Scientist: The target is a helix-turn-helix domain-containing protein from Dorea: MINKKAGKSCGKRKIVQISNASSELIKATIQEKHMSYRGLAKLTGMNVSVISHMCAGTQKRFNKKTIQKLESVLEISIPDISNDAEAIIKDMEEGQTI

The starting nanobody, numbered sequentially along its chain, is: QVQLQESGGGLVQPGGSLRLSCAASGSSFSIAEIGWYRQTPGNQRELVATIEFLDRTKYADSLKGRFTISRENAENTVYLQMNSLKPEDTAIYYCKYDNKYLKSGREVYWGQGTQVTVSS

Folding the sequences together gives this model.
Amino acid sequence: MINKKAGKSCGKRKIVQISNASSELIKATIQEKHMSYRGLAKLTGMNVSVISHMCAGTQKRFNKKTIQKLESVLEISIPDISNDAEAIIKDMEEGQTI
Amino acid sequence: QVQLQESGGGLVQPGGSLRLSCAASGSSFSIAEIGWYRQTPGNQRELVATIEFLDRTKYADSLKGRFTISRENAENTVYLQMNSLKPEDTAIYYCKYDNKYLKSGREVYWGQGTQVTVSS
């Protein structure tokens, strides 16, 4: 009966998946706002290498809170496609270009 | 806010060519979808062509490659090249800005239009 907190709420870390189109949107928006990857890293708390992989489309899964912070800083909407099977299949087909 | 200025319309003979320009002022041009629509008296505006920020294009089926849309982001301008013009292409041509990527919500703007007249 001493515990002031019932324990931390058990929040699952939610992972979201972004499309190749969102990677290009993010990259284009960074450029339009005249930002560097280092500048964005400082504003979002992201690692610079993660931003680079995100913009290149080589990393597509992120914590939801990370994406929400990115949306706030860049002022854009970055859809989560993890629950849209057609969107995932279409995005994978584009990524398999030879 | 975004303002659009169309230009390049005019009178041309059948079989001729025109290039329409849509110059945009304001923010977020490079991530918006830009399109051309046309309207004849008594009818609704109809799609001619669109170009989105990855340069993916869409055309009305009836145009069959006579028209080409392109984008120049350095000049905040979208072009419509119209070849092999026919009298049926006579209309007011409108530019449309459509940005669905903003966190604040979708923004849509129209230009004032430019007249194209194809007459023998």
């Amino acid at each position: 009966m001493i515990n002031k907190k019932a324990g931390k709420s058990c929040g699952k870390r939610k992972i979201v998946q972004i499309s190749n189109a969102s990677s290009e949107l993010i990259k284009a928006t960074i450029q339009e706002k005249h930002m560097s990857y280092r500048g964005l890293a400082k504003l979002t708390g992201m690692n610079v290498s993660v931003i680079s992989h995100m913009c290149a489309g080589t990393q597509k899964r992120f914590n939801k809170k990370t994406i929400q912070k990115l949306e706030s800083v860049l002022e854009i909407s970055i859809p989560d496609i993890s629950n849209d099977a057609e969107a995932i299949i279409k995005d994978m087909e584009e990524g398999q270009t030879i | 806010q975004v303002q659009l200025q169309e230009s390049g319309g005019g009178l041309v003979q059948p079989g001729g060519s025109l290039r329409l320009s849509c110059a945009a002022s304001g923010s977020s041009f490079s991530i918006a979808e830009i399109g051309w629509y046309r309207q004849t008296p008594g009818n609704q505006r109809e799609l001619v062509a669109t170009i989105e920020f990855l340069d993916r294009t869409k055309y009305a089926d009836s145009l069959k490659g006579r028209f080409t849309i392109s984008r120049e982001n350095a000049e905040n301008t979208v072009y419509l090249q119209m070849n092999s013009l026919k009298p049926e292409d006579t209309a007011i041509y409108y530019c449309k800005y459509d940005n669905k990527y903003l966190k604040s919500g979708r923004e849509v703007y129209w230009g004032q239009g430019t007249q194209v007249t194809v007459s023998s």

Where does it sit?

Colleague: Its CDR1 and CDR2 meet the target helix bearing A21, E24, L25 and E32, while CDR3 pairs its backbone with target loop residues E75 and S77. All structures and outcomes here are computed, not measured. Each mutant is built on the reference, the best design so far.

Scientist: Binder L54 in CDR2 rests on target A21 and E24, and L102 in CDR3 grazes the E75 loop. Is L54W+L102Y tolerated without loss of affinity?

Colleague: No, predicted affinity falls. No reliable pose emerges, so crowding by either larger ring is only a guess.

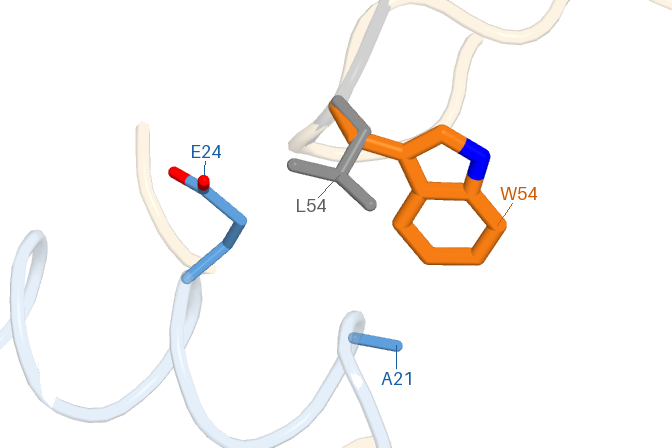
L54W near target A21 and E24, overlaid on the earlier pose, with the old side chain gray, the new one orange and target residues blue. In every panel, a dashed line is a polar contact in that particular model; the description keeps to bonds found in a majority of the models.

Scientist: Binder E52 in CDR2 has no stable target contact. Up, down or flat after E52N?

Colleague: Predicted binding goes up, making this the reference. N52 has no stable contact either, though binder I31 now reaches target A28. Removing a negative charge may suit this acidic surface.

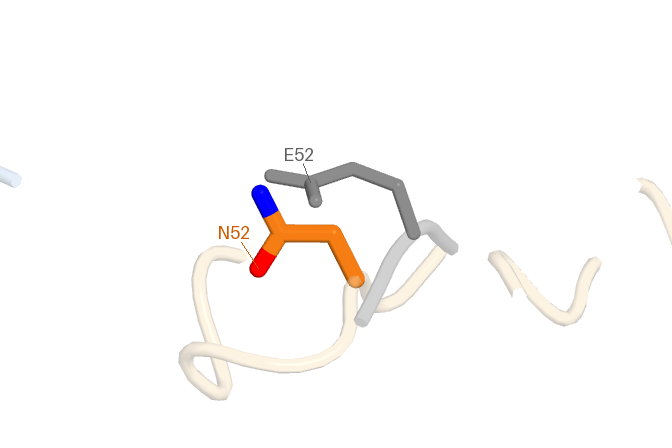
E52N, with no target residue near enough to draw.

Scientist: Binder S28 in CDR1 makes a backbone hydrogen bond to target E32, and R56 in CDR2 just brushes target I98. Would S28V+R56L make a poorer binder?

Colleague: Yes, a much poorer one in the prediction, with an uncertain pose. Losing a positive charge may hurt, but the mutations cannot be separated.

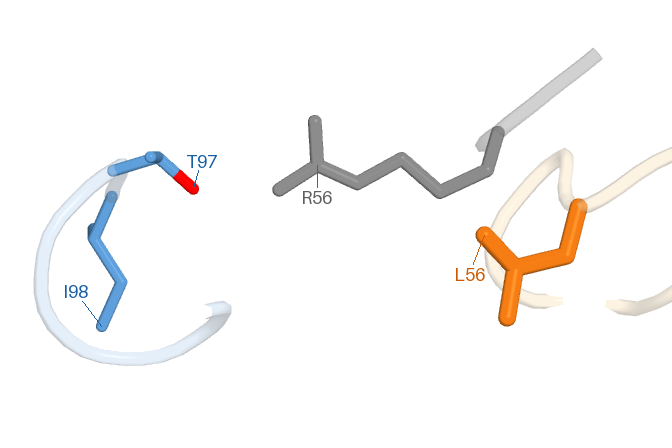
R56L near target T97 and I98.

Scientist: Binder F29 in CDR1 also bonds to target E32 through its backbone, and F53 in CDR2 lies against target E24 and L25. Does F29Y+F53M improve or worsen binding?

Colleague: It worsens predicted binding sharply and leaves no dependable pose. Flexible methionine may cover the helix less well than a flat ring.

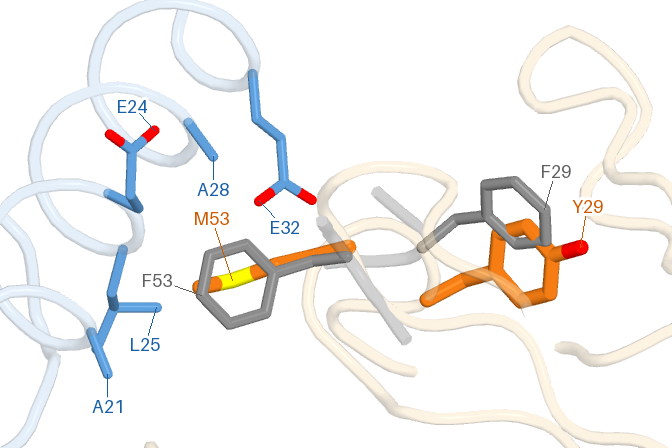
F29Y+F53M near target A21, E24, L25, A28 and E32.

Scientist: Take both binder residues that bond to target E32. Does affinity survive S28R+F29Y?

Colleague: Yes, it is even predicted to improve, and this becomes the reference. R28 keeps its backbone bond, adds a salt bridge to target E32 and bonds to the backbone of target L74 and E75, despite the like charge of target K33 nearby. Y29 only skims E32. The arginine plausibly drives the gain, though it is not isolated.

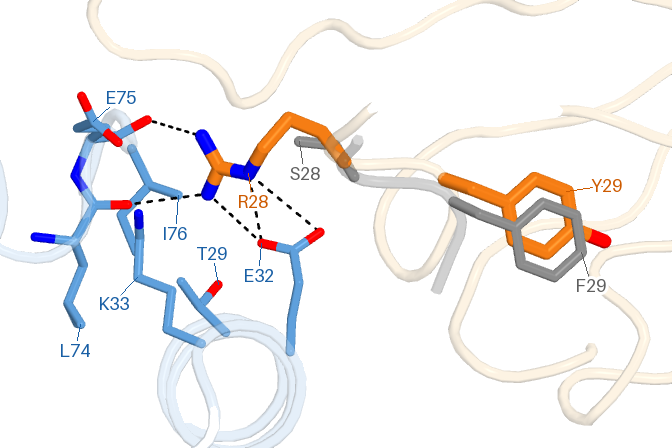
S28R+F29Y near target E32, K33, L74 and E75.

Scientist: Binder R28 now holds those contacts, while E33 in CDR1 has no steady partner. Which way does binding go with R28G+E33N?

Colleague: Up, by the prediction, so both mutations carry forward. The pose shifts, G28 keeps only the backbone bond to target E32, and Y29 regains its own. N33 lightly touches the target's C-terminal tail, where binder Y37 now bonds to the I98 backbone and binder T50 meets T97. Shedding another negative charge may help the tail settle, though the glycine could also contribute.

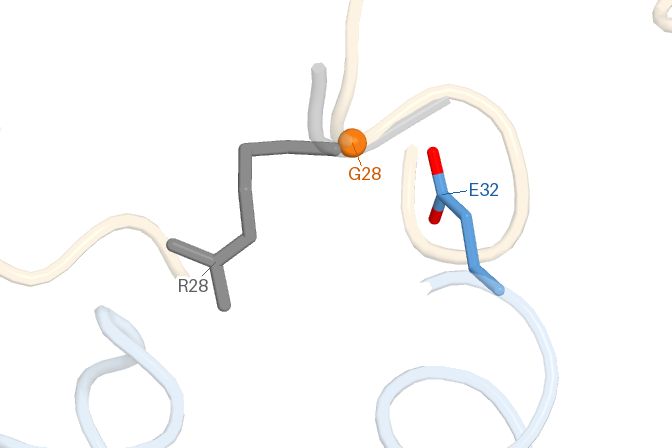
R28G near target E32, with the earlier binder overlaid on the new pose.

Scientist: In this reference, binder R56 forms a salt bridge with target E93, and K96 in CDR3 hydrogen-bonds to target T97 and the I98 backbone. Suppose R56L+K96M were present: a poorer binder?

Colleague: Yes, far poorer as modelled. L56 loses steady contact, and M96 merely leans on I98. Hydrophobic side chains cannot replace those polar bonds, which probably explains it.

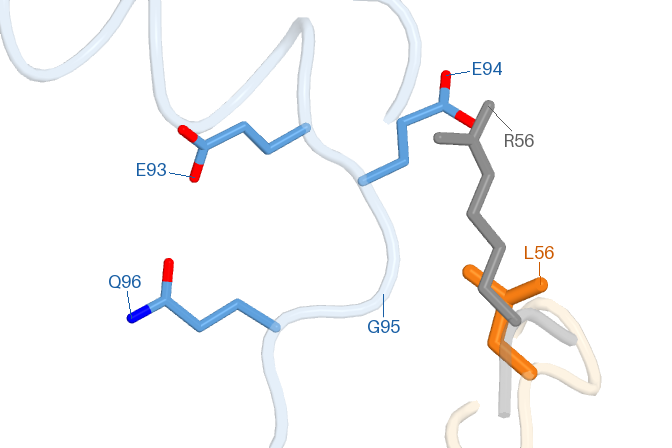
R56L near target E93, E94, G95 and Q96.

Scientist: Binder K96 holds the tail, and K100 in CDR3 pairs with target D91. Does K96Q+K100Y help or hurt?

Colleague: It hurts predicted binding badly. Neither new residue keeps a stable contact, the pose moves, and the binder's backbone bonds from G28 and Y29 to target E32 vanish. Two positive charges are probably missed.

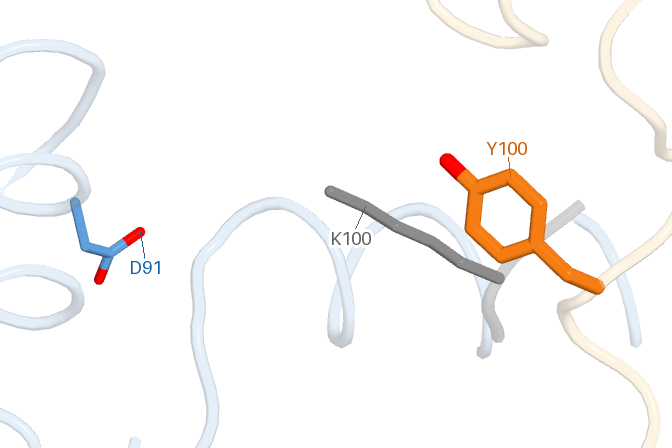
K100Y near target D91.

Scientist: Binder N52 now hydrogen-bonds to the backbone of target E93 and G95, and also bonds to target Q96. Is N52Q tolerated?

Colleague: No, computed affinity drops steeply. Q52 finds no lasting partner, the pose shifts, and binder L54 and R56 no longer press against target E93. The amide is the same, so one extra methylene apparently spoils the fit.

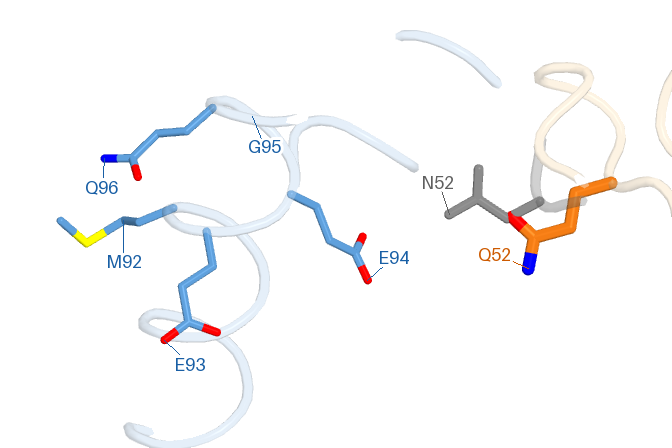
N52Q near target residues M92 to Q96.

Scientist: Binder G28 has its backbone bond to target E32, and N52 its bonds to the tail. Up, down or flat for G28L+N52D?

Colleague: Far down in the prediction. L28 keeps its bond and adds contact with target E32 and K33, but D52 only rests on target G95. Aspartate has the right length yet cannot donate side-chain hydrogen bonds, making it the likelier cause.

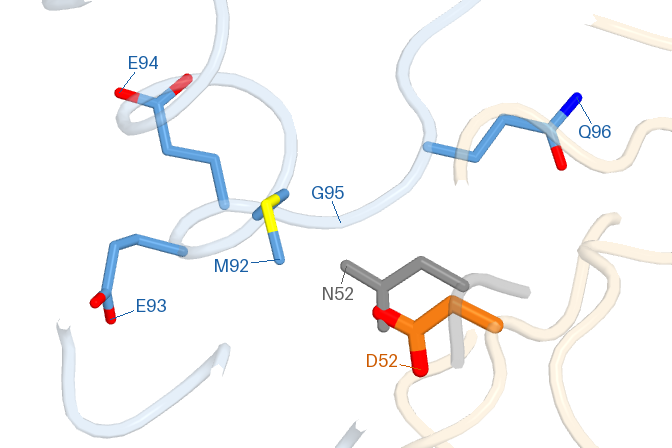
N52D near target residues M92 to Q96.

Scientist: Binder L54 touches target A21, E24 and E93, and K96 bonds to target T97 and I98. Would L54Y+K96R weaken the binder?

Colleague: Yes, greatly, according to the model. Y54 keeps A21 and E24 but loses E93, and R96 has no steady contact. Positive charge alone seems insufficient at binder position 96, although the tyrosine may share the blame.

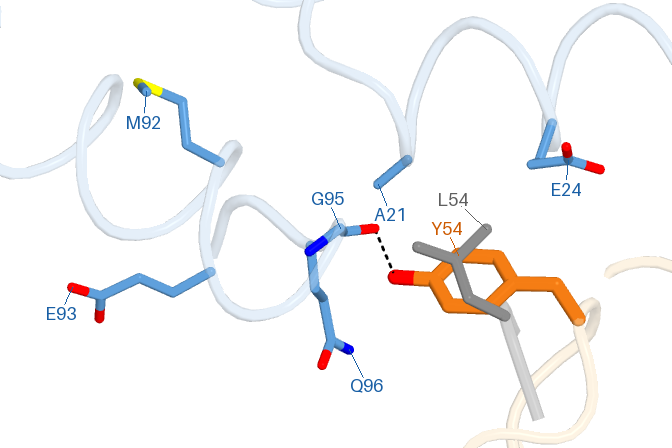
L54Y near target A21, E24, M92 and E93.

Scientist: Binder I34 in CDR1 scarcely reaches target T97, while R56 pairs with target E93 and bonds through its backbone to target Q96. Does I34L+R56G improve or worsen binding?

Colleague: It worsens the prediction considerably. L34 has no stable contact, and G56 only grazes Q96. The missing salt bridge is a likely reason, though both mutations could matter.

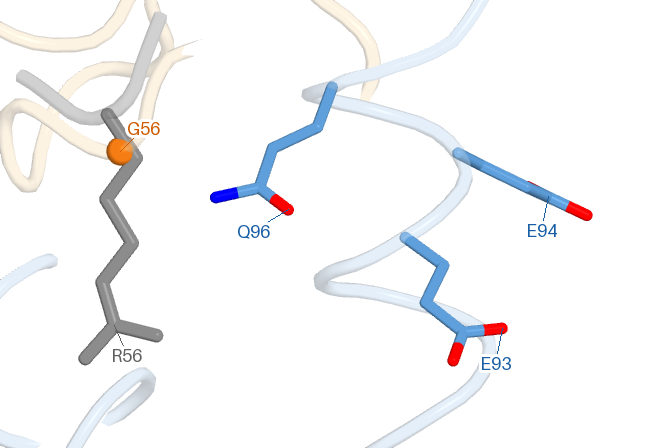
R56G near target E93, E94 and Q96.

Scientist: Binder F53 covers target A21, E24, L25 and M92, and G28 bonds to target E32. Is affinity retained with G28E+F53E?

Colleague: No, a large loss is expected, and no trustworthy pose forms. Both glutamates would probably face target glutamates, and E53 would put charge on a largely hydrophobic patch.

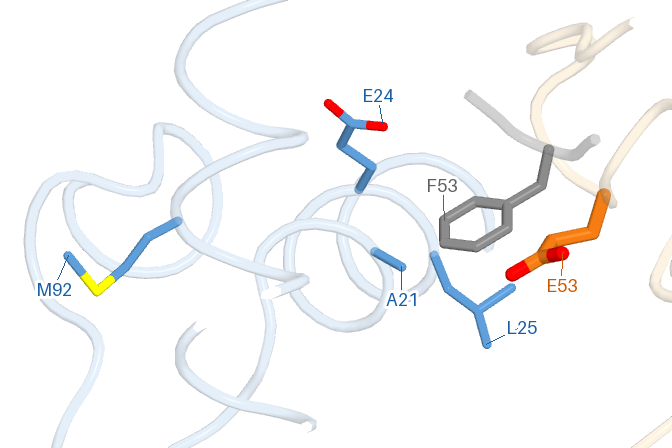
F53E near target A21, E24, L25 and M92.

Scientist: Against that same patch, which way does binding move with F53L alone?

Colleague: Predicted binding falls a long way. L53 retains only target L25, and binder Y37 and K96 lose their bonds to target I98. Hydrophobicity is apparently not enough: the broad ring seems needed to span the helix and target M92.

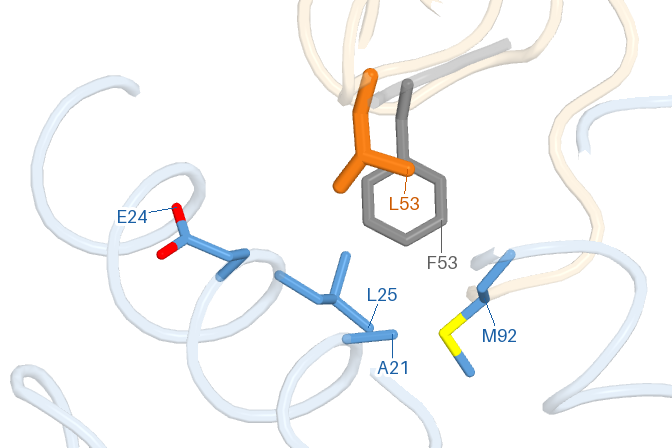
F53L near target A21, E24, L25 and M92.

Scientist: Binder G35 in CDR1 is in faint contact with target T97. Would G35R give a poorer binder?

Colleague: Yes, poorer in the prediction. R35 gains a hydrogen bond to T97, but binder T50 loses its contact with that residue. The long side chain may displace the tail, costing more than the bond returns.

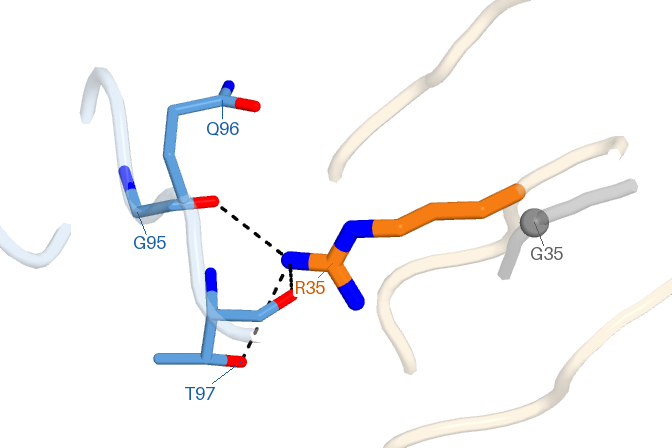
G35R near target G95, Q96 and T97.

Scientist: Binder N52 bonds to target E93, G95 and Q96, while L102 skims target E75, I76 and S77. Does N52E+L102R improve or worsen binding?

Colleague: It worsens modelled binding severely. R102 still only skims the loop, E52 has no steady contact, and the pose shifts. Glutamate probably combines excess length with an unwelcome charge.

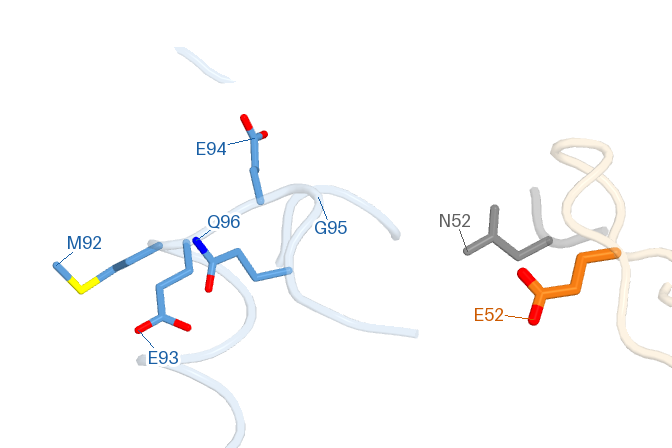
N52E near target residues M92 to Q96.

Scientist: Which design is best overall?

Colleague: The one carrying S28G+F29Y+E33N+E52N relative to the start. It is predicted to bind far better, with a confidently modelled interface: QVQLQESGGGLVQPGGSLRLSCAASGSGYSIANIGWYRQTPGNQRELVATINFLDRTKYADSLKGRFTISRENAENTVYLQMNSLKPEDTAIYYCKYDNKYLKSGREVYWGQGTQVTVSS

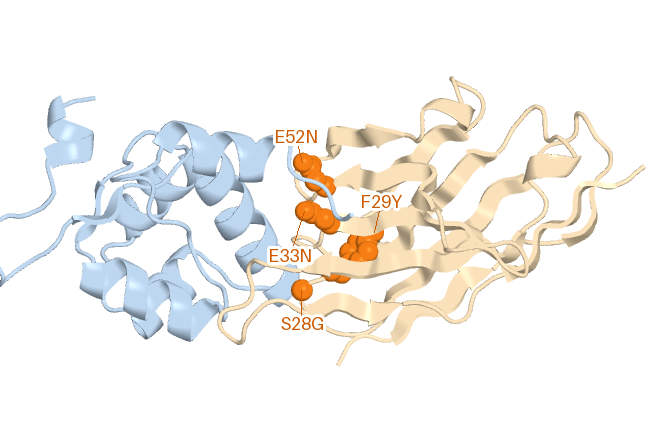
The final complex, with the target pale blue, the binder pale orange and side chains differing from the start as orange spheres.

Scientist: What does this target want from a binder?

Colleague: The predictions favor a broad aromatic ring at binder position 53, flanked by I31 and L54, over the target's L25 patch. Along the target's D91 to I98 stretch, they favor a short, neutral amide at binder position 52, supported by Y37 and T50. They also favor keeping binder R56 and K100 opposite target E93 and D91, and binder K96 beside the tail, though these were changed only in pairs.

Backbone bonds complete the interface, from binder G28 and Y29 to target E32 and from binder Y101 and K103 to target S77 and E75. The predictions argue against added negative charge, a longer side chain at binder position 52, a smaller one at 53 and arginine at 35.